# Editing a minibinder against a LuxR family regulator

The surface covered by the binder was a largely hydrophobic stretch along the last helix and C-terminal tail of its target, a regulatory LuxR family protein from Enterobacteriaceae. The 94-residue minibinder lay against it with its second and third helices.

Target: MDVLINGSLNNCHKLFPELTIWQLEIMVLYSAGLTQKEIASIKKISKQAVSKALNDSKDRYHLENLESIRYVFIARRLSHIPF

Starting binder: SKKKKRKLKKLKKDLKKVIKKAEKVDKKLIKAIAEGAPKEELEEIREEGKGLKEELMKLLKIMIKVLNGDNDREAEQTMLQALDIIEEIAARLQ

Structure prediction before any mutation:
Amino acid sequence: MDVLINGSLNNCHKLFPELTIWQLEIMVLYSAGLTQKEIASIKKISKQAVSKALNDSKDRYHLENLESIRYVFIARRLSHIPF
Amino acid sequence: SKKKKRKLKKLKKDLKKVIKKAEKVDKKLIKAIAEGAPKEELEEIREEGKGLKEELMKLLKIMIKVLNGDNDREAEQTMLQALDIIEEIAARLQ
């Protein structure tokens, strides 16, 4: 899983240059369906740090809620399909 | 609003159409691979996949605009289903 996510992160960062790699990693995990608690456990950080990363990303794209981050990630997945 | 609900209903219908098209393309691709189809046939299937990718991108833009910060679990799940199938098609063509 992490290998596939890492390959995606390089291409995804090109699509989201305003986000740090850290923010992008958190966004990828959240979009894969992990809860903030699960992300915090995997990354060994506080849930508050996860929430901050997600909310900073949300605010960067002027989104109203965190679920909209998933739509941004879906757009990135689509753009990376090699057709 | 009533307009928002109508647009969302049409979006879900269009997403389900993309799913059905993607399922047909995936079945065609599985058969083509199993039968050792020539490169020209695989390239035609690749072009069909590209069309599905473009259709889904258009629907995603509509969904984001219509939802305007709200969410709709059914629409999200249907979009993800379409995306999964299209990604599988691309993976088989690798």

Nothing here was measured: the structures were computed, and every effect on binding is a prediction drawn from them. Each design was built on the incumbent, the best design up to that point, and compared with it.

## 1. L56→E and I86→M

Binder L56 rested on target L78, while binder I86 lay against target I81 and F83. My guess from the modelling was that L56→E with I86→M weakened binding greatly. The variant could not be placed reliably on the target. A carboxylate against leucine was a plausible culprit, though methionine may also have fitted poorly.

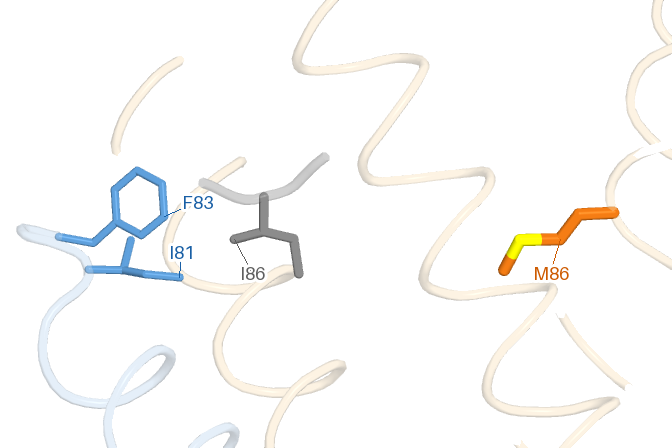
Overlay of binder I86→M near target I81 and F83, with the old side chain gray, the new one orange and target residues blue. Throughout, dashed lines are the polar contacts of just the one model drawn; the discussion ignores those that don't recur across predictions.

## 2. K50→L and E87→L

Binder K50 leaned on target F83. Binder E87 formed a salt bridge with target R77 and touched target I81. In the calculations, K50→L with E87→L appeared to compromise binding severely, leaving no trustworthy complex. Leucine cannot pair with arginine, so I suspected position 87, although the edits were not separated.

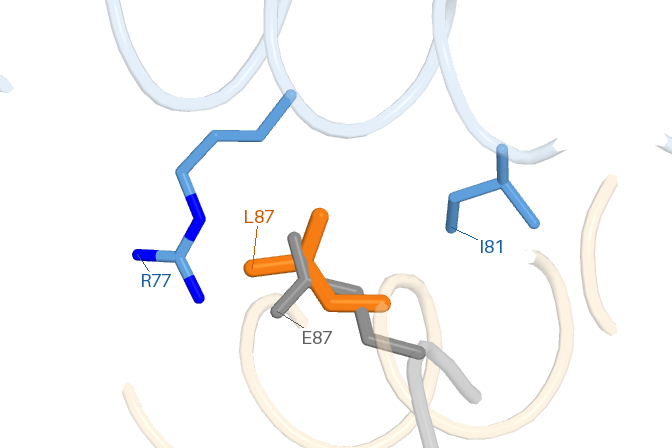
Overlay of binder E87→L near target R77 and I81.

## 3. D70→F, I89→F and A90→M

Binder D70, in a loop, grazed target Y71. Binder I89 and A90 met target F83, with A90 also touching target P82. For predicted binding, D70→F, I89→F and A90→M together were highly detrimental. No convincing pose emerged. All three edits added bulk, which may have crowded the interface, particularly around the target's tail.

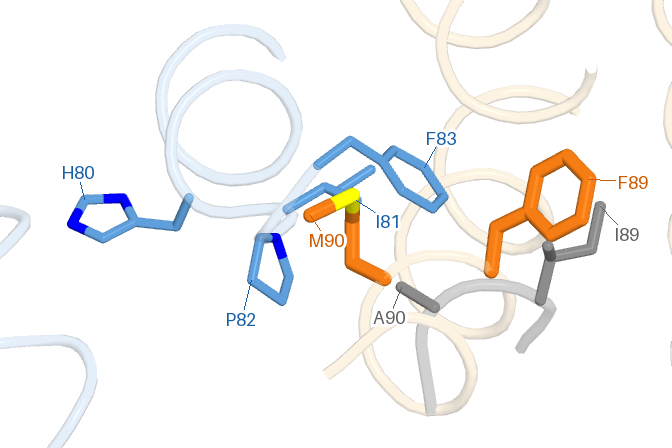
Overlay of binder I89→F and A90→M near target I81, P82 and F83.

## 4. E87→N

This edit changed only binder E87, the partner of target R77 and I81. E87→N yielded what was predicted to be a much looser binder, with no dependable placement. Asparagine is polar but neutral and shorter than glutamate, so the position probably needed charge, reach or both.

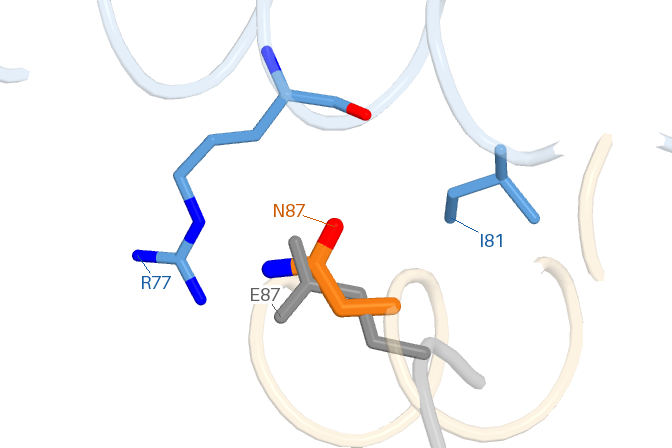
Overlay of binder E87→N beside target R77 and I81.

## 5. K53→V, L56→F and N68→Y

Binder K53 stretched across target L78, S79 and F83 and hydrogen-bonded to the backbone of target I81. Binder L56 touched target L78, and binder N68 had no steady partner. Computed binding strength for the K53→V, L56→F, N68→Y variant seemed far lower than the incumbent's, and its pose was uncertain. Valine lacks lysine's reach and its side-chain hydrogen bond, but either new aromatic ring could also have contributed.

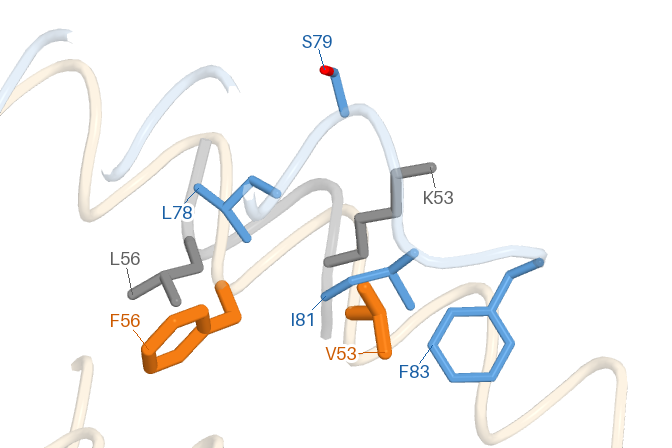
Overlay of binder K53→V and L56→F near target L78, S79, I81 and F83.

## 6. D72→S, E87→Q and A90→F

Binder D72 made no lasting contact, E87 paired with target R77, and binder A90 sat against target P82 and F83. With D72→S, E87→Q and A90→F, modelled recognition of the target was much poorer than in the incumbent. The complex was left undefined. Glutamine kept glutamate's length without its charge, but the large ring at 90 offered an equally reasonable explanation.

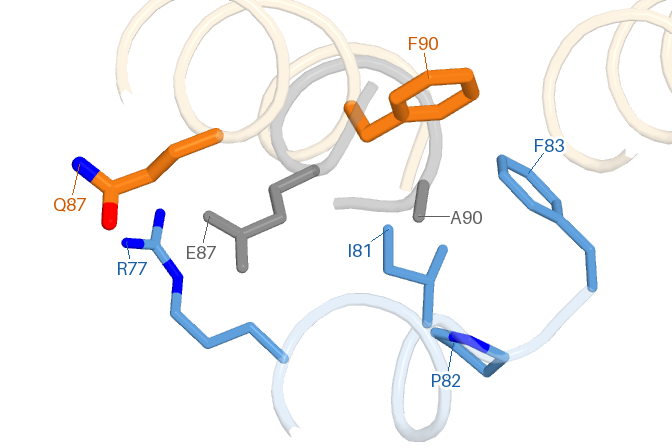
Overlay of binder E87→Q and A90→F near target R77, I81, P82 and F83.

## 7. K50→Y, M63→F and D84→H

Binder K50 touched target F83, binder M63 touched target Y71, and binder D84 formed another salt bridge with target R77. My reading of the prediction was that K50→Y, M63→F and D84→H left binding about unchanged, so the incumbent stayed.

Binder Y50 still met target F83, whereas F63 and H84 had no steady partners. Hydrogen bonds appeared from binder K53 to the target S79 backbone and from the binder D72 backbone to target Y71, while binder R46 lost its bond to the target P82 backbone. Gains may have offset losses. In this setting, the D84 salt bridge looked dispensable.

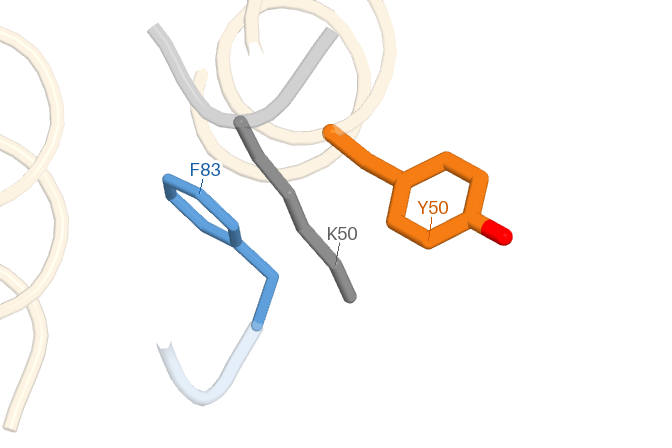
Close-up of binder K50→Y beside target F83.

## 8. E87→R

Here the charge of binder E87, facing target R77 and I81, was reversed. According to the modelling, E87→R appeared to damage binding badly, and no reliable pose remained. Arginine facing arginine would replace attraction with repulsion, though the neutral asparagine result suggested that losing the glutamate was enough.

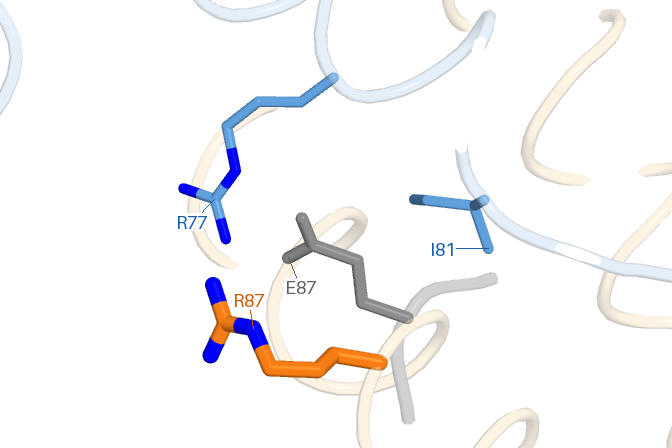
Close-up of binder E87→R beside target R77 and I81.

## 9. L56→N, E87→F and L93→Y

Binder L56 covered target L78, E87 engaged target R77 and I81, and binder L93 brushed target F83. For expected binding, L56→N, E87→F and L93→Y were strongly detrimental. The binder found no credible position. Removing the glutamate again could have sufficed, which left the other edits unjudged.

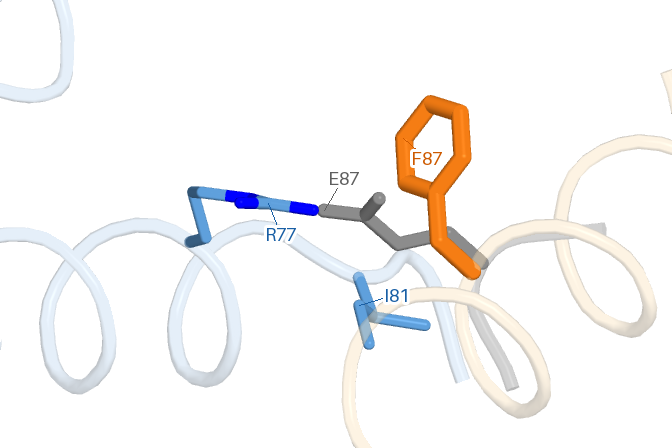
Overlay of binder E87→F near target R77 and I81.

## 10. K50→V, L56→V and L67→E

Binder K50, L56 and L67 lay against target F83, L78 and Y71, respectively. Applied together, K50→V, L56→V and L67→E yielded a tighter predicted binder, which became the incumbent.

Both valines kept their predecessors' partners, and the binder's new E67 hydrogen-bonded to target Y71 while still lying against it. Binder L93 settled onto target F83 and binder Q94 onto target P82, though binder E76 eased away from target Y71. A better fit around the tail may have helped, but no single edit could be credited.

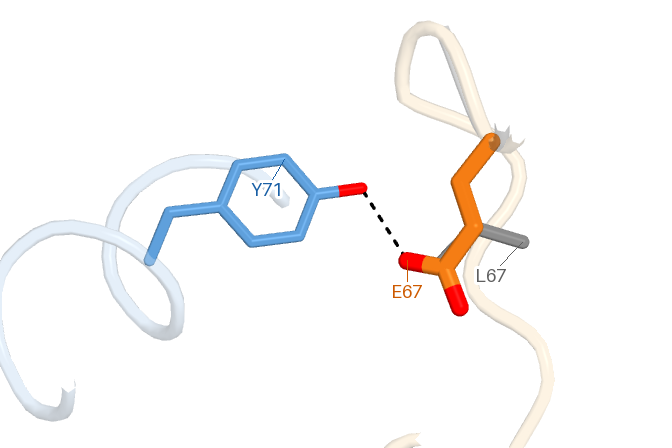
Overlay of binder L67→E beside target Y71.

## 11. L60→M and M63→L

Binder L60 sat on target I74 and A75, and binder M63 on target Y71. Predicted binding strength for the L60→M, M63→L variant seemed far below the incumbent's, with no well-defined complex. Both edits preserved hydrophobicity, so shape probably mattered. The earlier tolerance of F63 pointed tentatively to position 60.

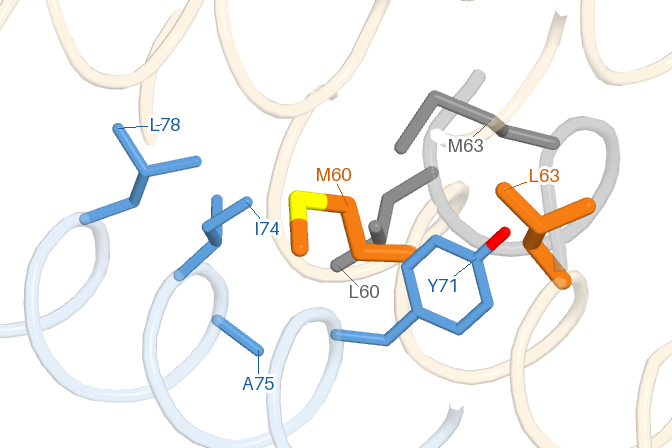
Close-up of binder L60→M and M63→L near target Y71, I74, A75 and L78.

## 12. V50→K

Binder V50, which touched target F83, was returned to the original lysine. In the V50→K variant, computed recognition was far poorer than in the incumbent, and the pose became unreliable. A compact nonpolar group may have suited the ring better than a flexible, charged one. The starting binder had docked with lysine here, however, so the size of the penalty probably depended on having V56 and E67 in the binder.

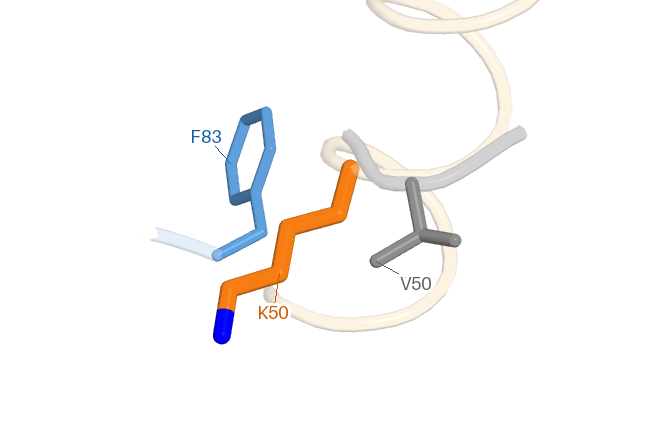
Overlay of binder V50→K beside target F83.

## 13. L83→Y and I86→M

Binder L83 nestled among target I74, R77 and L78, with binder I86 against target I81 and F83. Going by the prediction, L83→Y with I86→M weakened binding drastically. No clear docking arrangement survived. Tyrosine may have been too large for this central site, but I86→M had also featured in design 1 and remained a suspect.

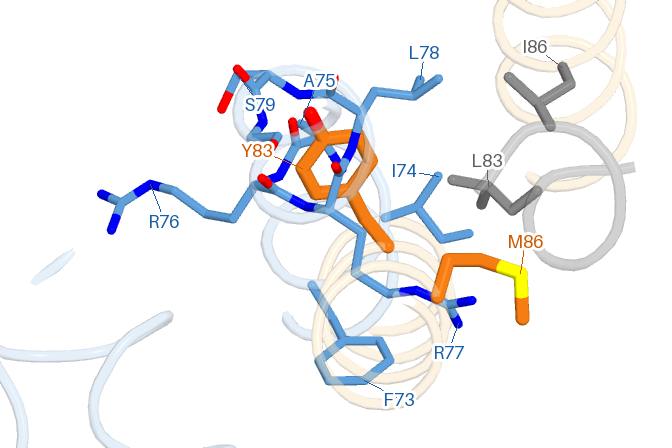
Overlay of binder L83→Y and I86→M near target I74, R77 and L78.

## 14. V56→L and E76→F

Binder V56 touched target L78, while binder E76 by now only skimmed target R70 and Y71. In the models, V56→L with E76→F appeared to boost binding, and this design became the incumbent.

The restored L56 still met target L78, and binder F76 spread over target R70, Y71 and I74. Binder N71 gained a hydrogen bond to target R70, although binder E67 stopped lying against target Y71. The ring probably buried nonpolar surface that glutamate had used poorly, but its effect was not isolated from that of the leucine.

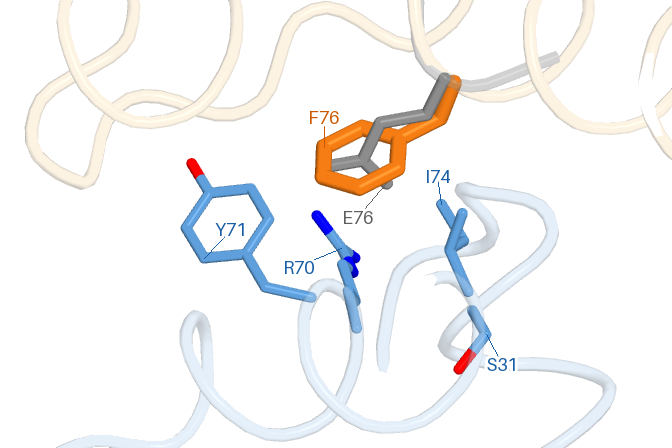
Overlay of binder E76→F near target R70, Y71 and I74.

## 15. E67→L

Binder E67 still hydrogen-bonded to target Y71. For predicted binding, E67→L was greatly beneficial, and the variant took over as incumbent.

The restored leucine hardly reached target Y71, so its own contacts did not explain the gain. Elsewhere, binder N71 traded its hydrogen bond to target R70 for one to the target G33 backbone, and binder Q77 came against target A32. Removing the charge may have let this end of the binder seat better.

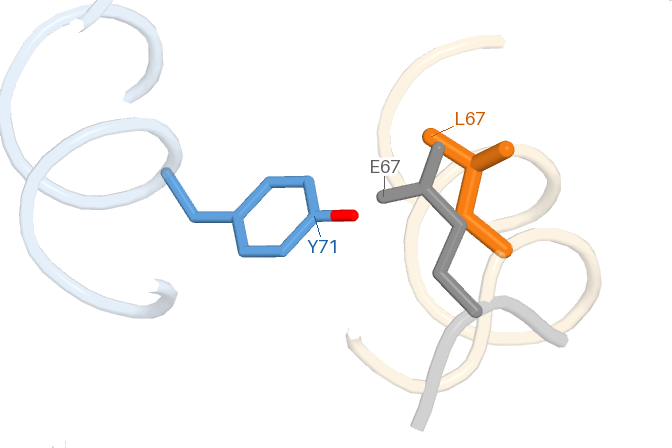
Close-up of binder E67→L beside target Y71.

## 16. R73→G

Binder R73 lay against target G33, hydrogen-bonded to its backbone and formed a salt bridge with target E38. R73→G yielded a looser binder in the prediction, and the incumbent stood.

Glycine only grazed target A32 and G33, and binder Q77 lost its hold on target A32. New contacts, including binder F76 with target G33, apparently did not compensate. The loss of arginine's polar interactions was the likely cause, and glycine may also have loosened the helix.

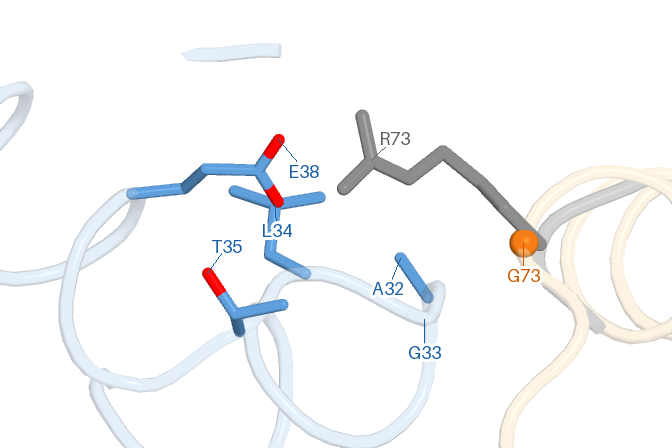
Close-up of binder R73→G near target A32, G33 and E38.

## What the predictions favored

The best design overall was design 15, with a confidently modelled interface and far better predicted binding than the start. Since positions 56 and 67 had returned to leucine, its net changes were just K50→V and E76→F.

Final binder: SKKKKRKLKKLKKDLKKVIKKAEKVDKKLIKAIAEGAPKEELEEIREEGVGLKEELMKLLKIMIKVLNGDNDREAFQTMLQALDIIEEIAARLQ

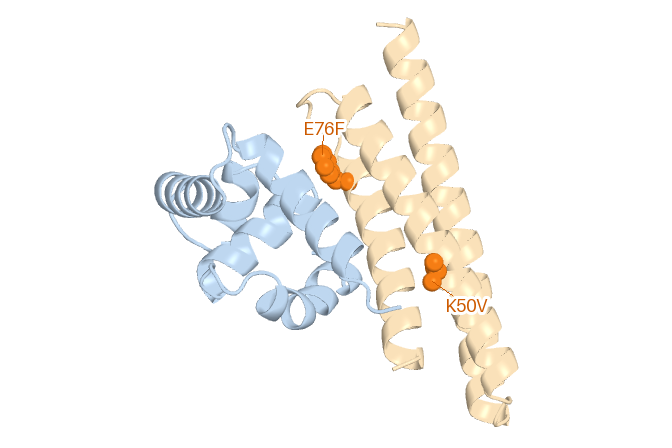
The whole final complex, with the target pale blue, the binder pale orange and side chains that differ from the start as orange spheres.

The predictions favored a closely fitted hydrophobic center, with binder L56, M57, L60, M79 and L83 covering target I74, A75 and L78. Around the target's tail, from I81 to F83, they favored valine at binder position 50 and retained binder I86, I89, A90 and L93, with K53 reaching the target backbone. At the other end, they favored a ring at binder position 76 over target R70, Y71 and I74, and leucine over glutamate at binder position 67.

Among the charges, single edits supported binder E87 opposite target R77 and binder R73 opposite target E38, while binder D84 seemed more negotiable. The clearest thing to avoid was replacing E87. Combined edits also counselled, less firmly, against polar residues at binder position 56, a short side chain at 53, and added bulk or altered shape at 60, 83, 86, 89 and 90.